Side-chain substitutions in a nanobody against a clostridial phosphatase

The binder covers a surface of loops and helices, bearing charged, polar and hydrophobic side chains, on a low molecular weight protein-tyrosine-phosphatase from Clostridium. All structures and binding outcomes here are computed, not measured.

Target sequence: MVRVLFVCLGNICRSPMAEFLLKHLAKERGCDDQLIIDSAATSREEIGNPVHSGTVKKLAELHISCAGKRAAHITQCNWESYDYLLGMETSNLNNMTRILREADTKKMRRLLDFTKRPRDIADPWFTGDFEVTYNDIMEGCLAFLDDLEAKGLIQYKRKVQK

Starting nanobody: QVQLVETGGGLVQAGGSLRLSCAASGNSISKYVMGWYRQAPGKQRELVAAIDSKGSTNYADSVQGRFTISRDNAKNAVYLQMNSLTPEDTAVYFCNAERRRRGYYGEFYDYWGQGTQVTVSS

In silico complex, binder last:
Amino acid sequence: MVRVLFVCLGNICRSPMAEFLLKHLAKERGCDDQLIIDSAATSREEIGNPVHSGTVKKLAELHISCAGKRAAHITQCNWESYDYLLGMETSNLNNMTRILREADTKKMRRLLDFTKRPRDIADPWFTGDFEVTYNDIMEGCLAFLDDLEAKGLIQYKRKVQK
Amino acid sequence: QVQLVETGGGLVQAGGSLRLSCAASGNSISKYVMGWYRQAPGKQRELVAAIDSKGSTNYADSVQGRFTISRDNAKNAVYLQMNSLTPEDTAVYFCNAERRRRGYYGEFYDYWGQGTQVTVSS
């Protein structure tokens, strides 16, 4: 069982998108029973709020529901139980280290560090561009799953669909 | 800069109540998201309650219905009313003030108090 926590500033745009995209991809590949996937915020500003409408719309285009998801703070999430704490950007990692005060940084990486071009994922709350953010998150999620499978941490039970 | 000082901790019997106060100085807290955290020995620090600048509140499941966060911007203070206390609530309680850095995405200021001990005896 691999436990993954996606982390961004507010837990309304990027990390919920990553959470539900990875859940969807894992189901398509028949490995969803091998993963526990959630998401959280480093800031308290959005706690309790629903997923941003821009993220809801992008997920709906793929027939993915995020109904019921509410922003949660990383200190409310039993973060020590997770194998991966995946930030969307470098500031997420810096904020996690500061907030958790005893953070073992071995678990903390950016989602796109799993790709051939490591980089930050822009926050569409500020840019307004959910399409660019979606493309980046999809790229990262695909690379992350392939990395887990290549390491033998999960096993695909179905053929990958593009 | 914001300096935060917690008071109101102490020893209380199970089933009892305490009211924690967080007095802020150095700057107004009116635009800050305020929070109470707690940390028991050997455990991670956890957010117990938060209140935003508009008065909207959120609570950890373990305290929902028993604890109430409130703010008084005129007195530059935040409070935590704790009712129906159990030994599991024993911890150091910390006040925190959080505010987004203007013009910087992904970054925020935060300030912590020194904490106040709450001990709930059975």

Residues are numbered sequentially along each chain, not by an antibody scheme. Substitutions are always in the binder, and each variant is made from and compared with the template, the best design so far. The first template is the starting nanobody, which the model cannot place reliably on the target.

1. R100Y+F108W, which puts large aromatic side chains at two CDR3 positions, is predicted to bind more weakly. The variant has no reliable placement either, so contacts cannot explain the difference.

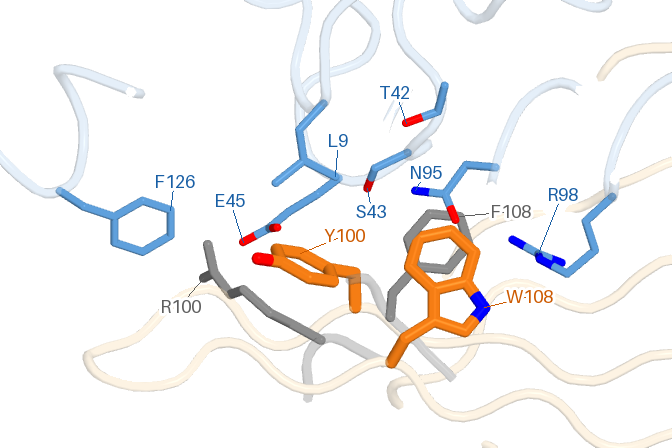
R100Y+F108W near target Leu9, Glu45 and Arg98, with old side chains in gray, new ones in orange and target residues in blue. In every panel, a dashed line is a polar contact in that particular model; the text follows the consensus of the predictions, so the two can differ.

2. With A97S+F108Y, predicted affinity decreases. Each substitution adds a hydroxyl to CDR3, but the binding geometry remains uncertain and neither can be singled out.

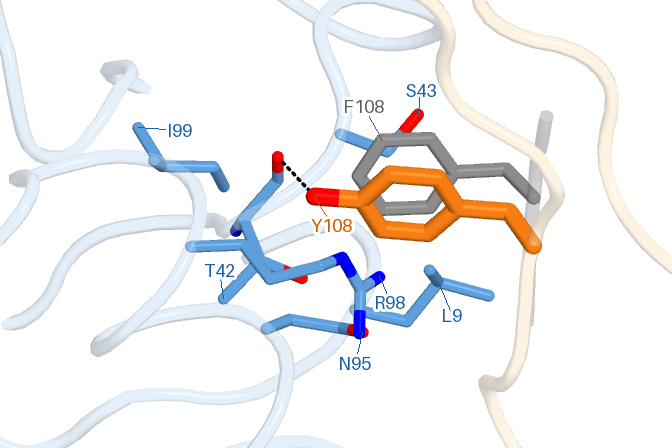
F108Y with target Leu9, Thr42, Asn95 and Ile99.

3. E98G weakens predicted binding. It removes a negative charge from CDR3 and makes the backbone more flexible, but without a settled complex no particular lost interaction can be identified.

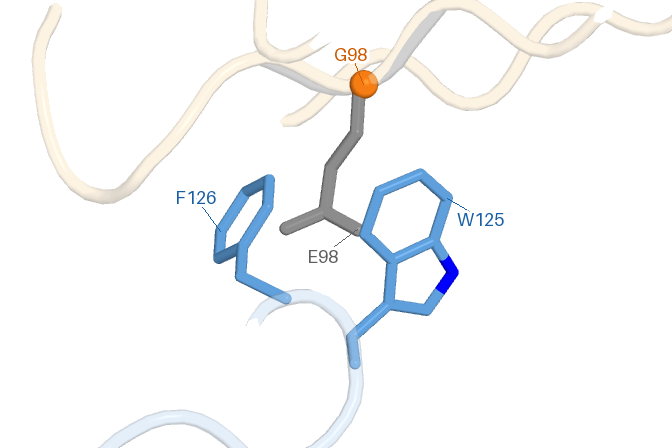
E98G near target Trp125 and Phe126, with the old binder overlaid on the new pose.

4. For D110N, predicted binding is weaker. This CDR3 side chain keeps roughly its shape and loses its charge, which suggests that the acid is useful, although its partners are undefined.

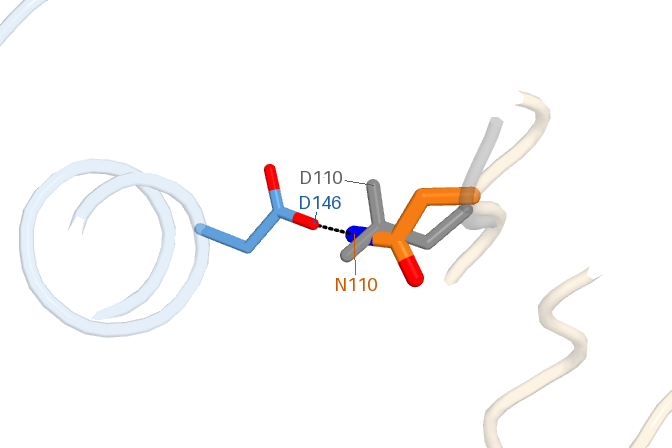
D110N near target Asp146, with the old binder overlaid on the new pose.

5. F108R is predicted to bind more weakly. A flexible cation replaces a hydrophobic ring in an already arginine-rich CDR3, and the nanobody still finds no definite position.

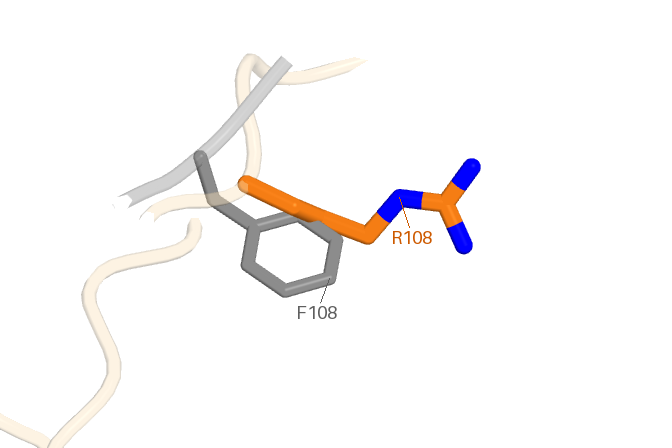
F108R, with the old binder overlaid on the new pose and no target residue close enough to draw.

6. Predicted affinity decreases with F108P+D110P. The prolines restrict the CDR3 backbone and remove its amide hydrogens at these positions, but the docking is too uncertain to show whether that is the cause.

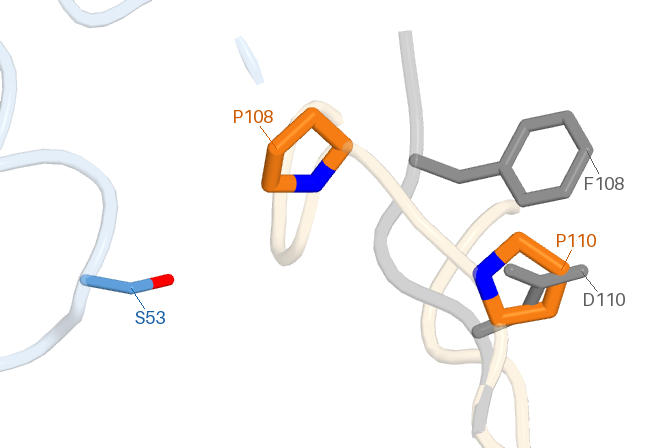
F108P+D110P near target Ser53, with the old binder overlaid on the new pose.

7. N58F, in CDR2, gives weaker predicted binding. Exchanging a small polar amide for an aromatic ring leaves the complex unresolved, so there is no contact-based explanation.

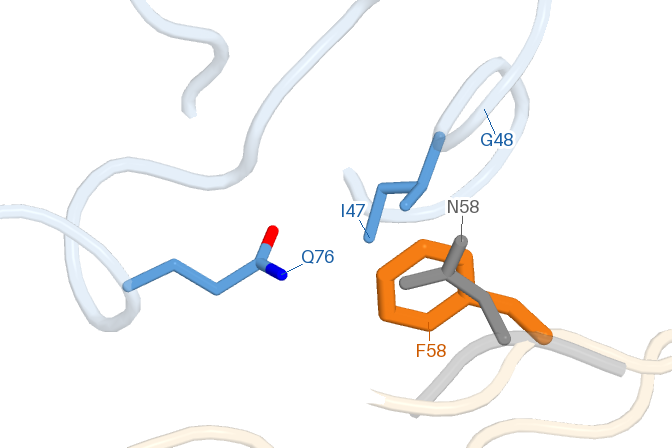
N58F with target Ile47, Gly48 and Gln76.

8. V33K+Y105S is predicted to bind more weakly. It adds a positive charge to CDR1 and removes a ring from CDR3, and no trustworthy interface emerges to separate their effects. The starting nanobody remains the template.

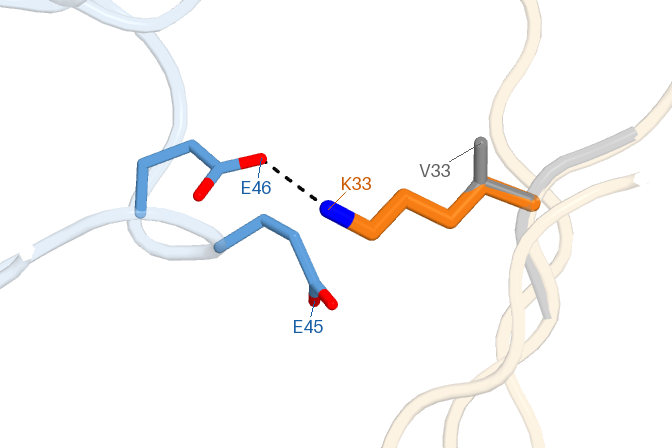
V33K near target Glu45 and Glu46, with the old binder overlaid on the new pose.

9. With Y105S+F108L, predicted binding is stronger, and this variant becomes the template. The nanobody now adopts a well-defined position. Binder Leu108 rests against target Leu9, Thr42, Ser43 and Asn95, while its backbone hydrogen-bonds to target Asn95 and Arg98. Leucine plausibly suits the nonpolar parts of this patch. Binder Ser105 makes no persistent target contact, and this comparison alone cannot divide the credit.

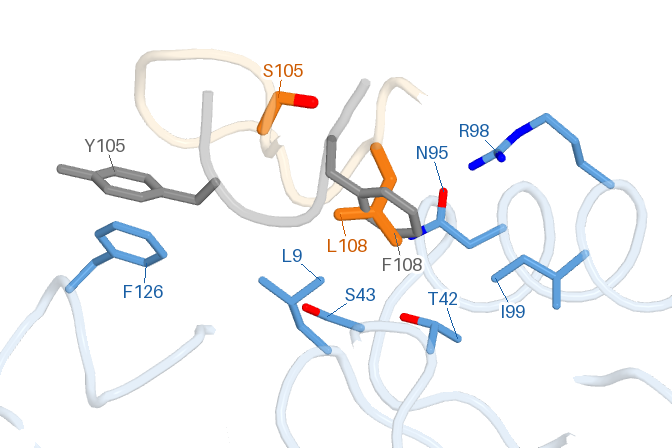
Y105S+F108L with target Leu9, Thr42, Ser43, Asn95, Arg98 and Phe126.

10. E98F+L108Y is predicted to bind much more weakly, and the defined placement is lost. In the template, binder Glu98 forms a salt bridge with target Arg44 and hydrogen-bonds to that residue's backbone and to target Ser43. Phenylalanine can make none of these bonds. That is a likely cause, although the bulkier, more polar Tyr108 in the binder may also contribute.

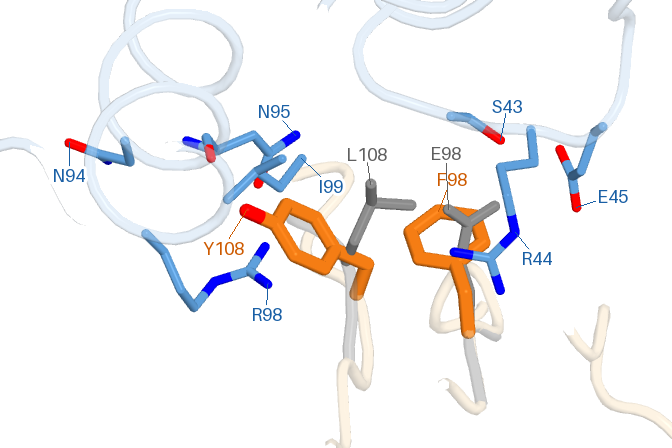
E98F+L108Y overlaid on the template's pose, with target Ser43, Arg44, Asn95 and Arg98.

11. Predicted affinity decreases sharply with A97R. Binder Ala97, in CDR3, only grazes target Arg44, and with arginine in its place the model no longer settles on a complex. The long cation may repel target Arg44 or disturb the base of the binder's loop.

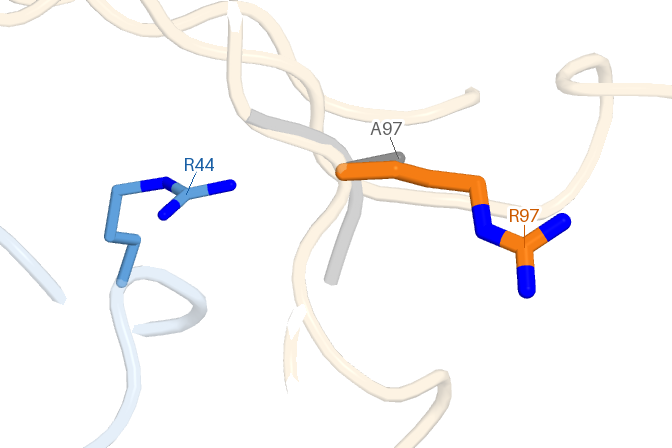
A97R overlaid on the template's pose, with target Arg44.

12. L108F leaves predicted binding essentially unchanged, and the template keeps leucine. The ring covers the same patch and also reaches target Arg98 and Ile99, but the backbone hydrogen bonds at this position disappear. Elsewhere, the backbone of binder Asn96 gains a hydrogen bond to target Arg44, binder Asp110 packs against target Arg98, and binder Gln44 loses a bond to the backbone of target Cys77.

This variant differs from the start only by Y105S, so that substitution appears to account for the gain in variant 9, perhaps through loop conformation. It also points to V33K as the liability in variant 8.

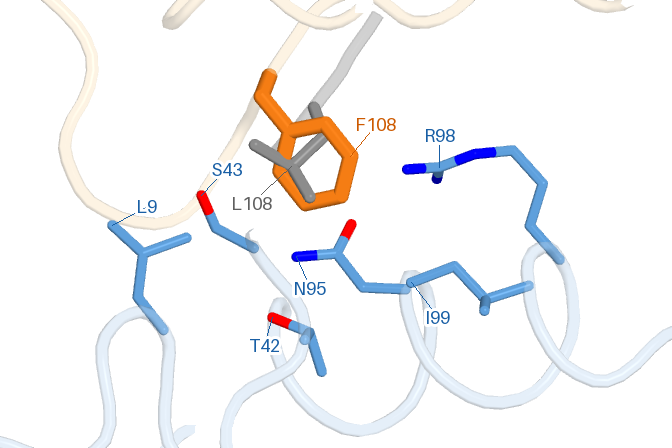
L108F with target Leu9, Thr42, Ser43, Asn95, Arg98 and Ile99.

13. For N96E+R100L, predicted binding is far weaker, with no dependable pose. Binder Asn96 had hydrogen-bonded to target Arg44, while binder Arg100 lay against target Leu9 and formed a salt bridge with target Glu45. Leucine cannot keep that bridge, and glutamate may fit poorly at position 96 despite its complementary charge. The two effects are not separable.

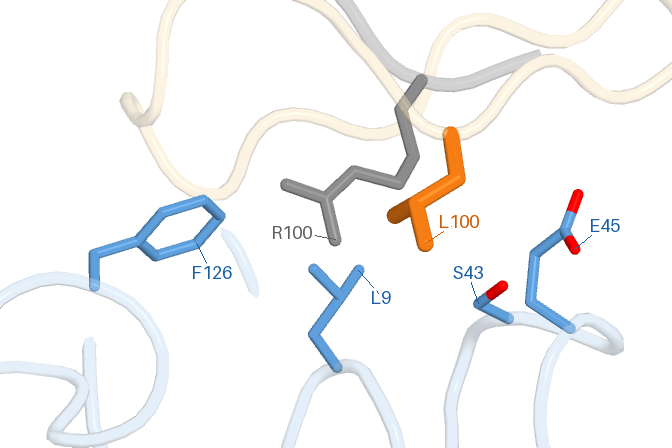
R100L with target Leu9, Ser43, Glu45 and Phe126.

14. D52K is predicted to bind much more tightly and becomes the template. Binder Asp52, in CDR2, had no lasting target contact, whereas the lysine hydrogen-bonds to the backbone of target Glu45. A long, positive side chain probably suits this acidic stretch of loop better than a short, negative one.

The framework also gains hydrogen bonds, from binder Tyr37 to target His73, binder Gln44 to target Glu80, and the backbone of binder Leu47 to target Thr75. Binder Gln44 gives up its bond to the backbone of target Cys77, and binder Arg100 loses its salt bridge with target Glu45, so that bridge appears dispensable here.

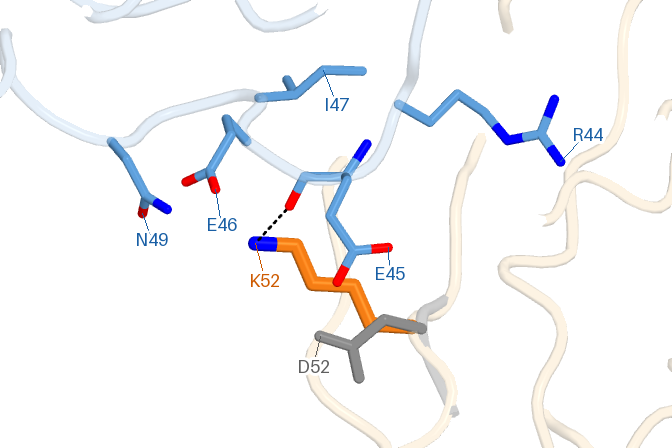
D52K with target Arg44, Glu45, Glu46, Ile47 and Asn49.

15. Predicted affinity increases with Y109L, which is carried forward in the template. Neither tyrosine nor leucine at this CDR3 position touches the target consistently, so contacts do not explain the gain. An indirect effect through the neighboring binder residues Leu108 and Asp110 is possible.

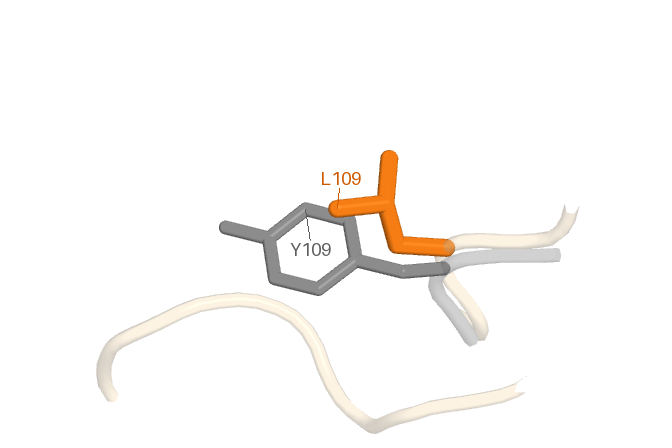
Y109L, with no target residue close enough to draw.

16. N96T+D110Y makes predicted binding much weaker. Binder Thr96 still hydrogen-bonds to target Arg44 but lacks the backbone bond that asparagine had. Binder Tyr110 gives up the aspartate's salt bridge with target Arg98, instead bonding to target Arg44 and lying against target Ile99. Binder Tyr37 loses its bond to target Arg44 and its packing on target His73, and binder Gln44 loses its bond to target Glu80.

New contacts, including a salt bridge from binder Glu107 to target Arg98, do not compensate. Losing the acid at position 110 would fit the result for D110N, but neither substitution is isolated here.

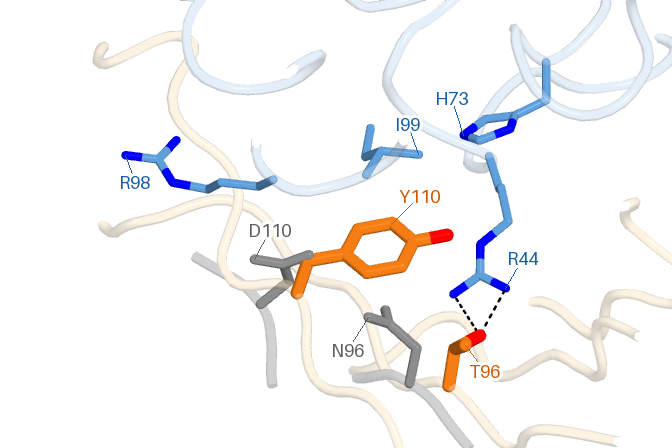
N96T+D110Y with target Arg44, His73, Arg98 and Ile99.

17. M34E, in CDR1, is predicted to bind far more weakly. Both side chains make only marginal contact with target Arg44. This position usually points into the nanobody core, where a charge could distort the binding face. Consistent with a shift, binder Tyr37 leaves target His73 for Thr75, and binder Gln44 no longer packs against target Glu80. New contacts from binder Val33 to target Glu45 and binder Lys52 to the backbone of target Ile47 do not offset the loss.

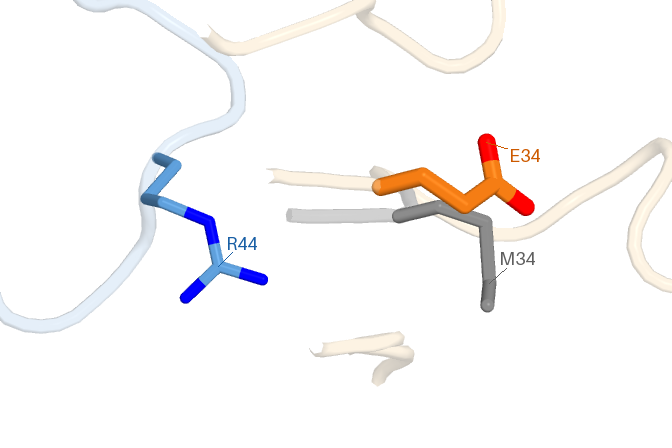
M34E with target Arg44.

The best design is variant 15, which carries D52K+Y105S+F108L+Y109L. It has a confidently modelled interface and is predicted to bind much more tightly than the start.

Final nanobody: QVQLVETGGGLVQAGGSLRLSCAASGNSISKYVMGWYRQAPGKQRELVAAIKSKGSTNYADSVQGRFTISRDNAKNAVYLQMNSLTPEDTAVYFCNAERRRRGYSGELLDYWGQGTQVTVSS

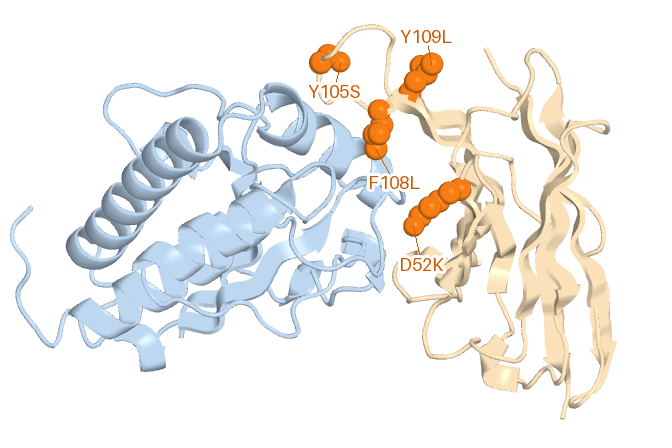
The final complex, with the target in pale blue, the binder in pale orange and side chains that differ from the start as orange spheres.

The predictions favor a binder built around target Arg44. Binder Glu98 supplies the countercharge, Asn96, Tyr37 and the Val33 backbone supply hydrogen bonds, and Leu47 and Ala50 provide packing. Beside this center, target Glu45 is better served by lysine than by aspartate at binder position 52.

On the neighboring patch, the predictions favor leucine or phenylalanine at binder position 108, against target Leu9, Thr42 and Asn95, and an acid at position 110 to pair with target Arg98. Binder Arg100 and Tyr104 cover target Phe126, while the framework's polar Tyr37 and Gln44 bond to target His73, Trp79 and Glu80. Serine at binder position 105 and leucine at 109 are preferred to tyrosine, although neither contacts the target steadily.

The predictions disfavor removing the binder's acids at positions 98 and 110, and introducing arginine at 97, glutamate at 34, phenylalanine at 58 or, probably, lysine at 33. Replacing binder Asn96 is also suspect, though it is tested only alongside other substitutions.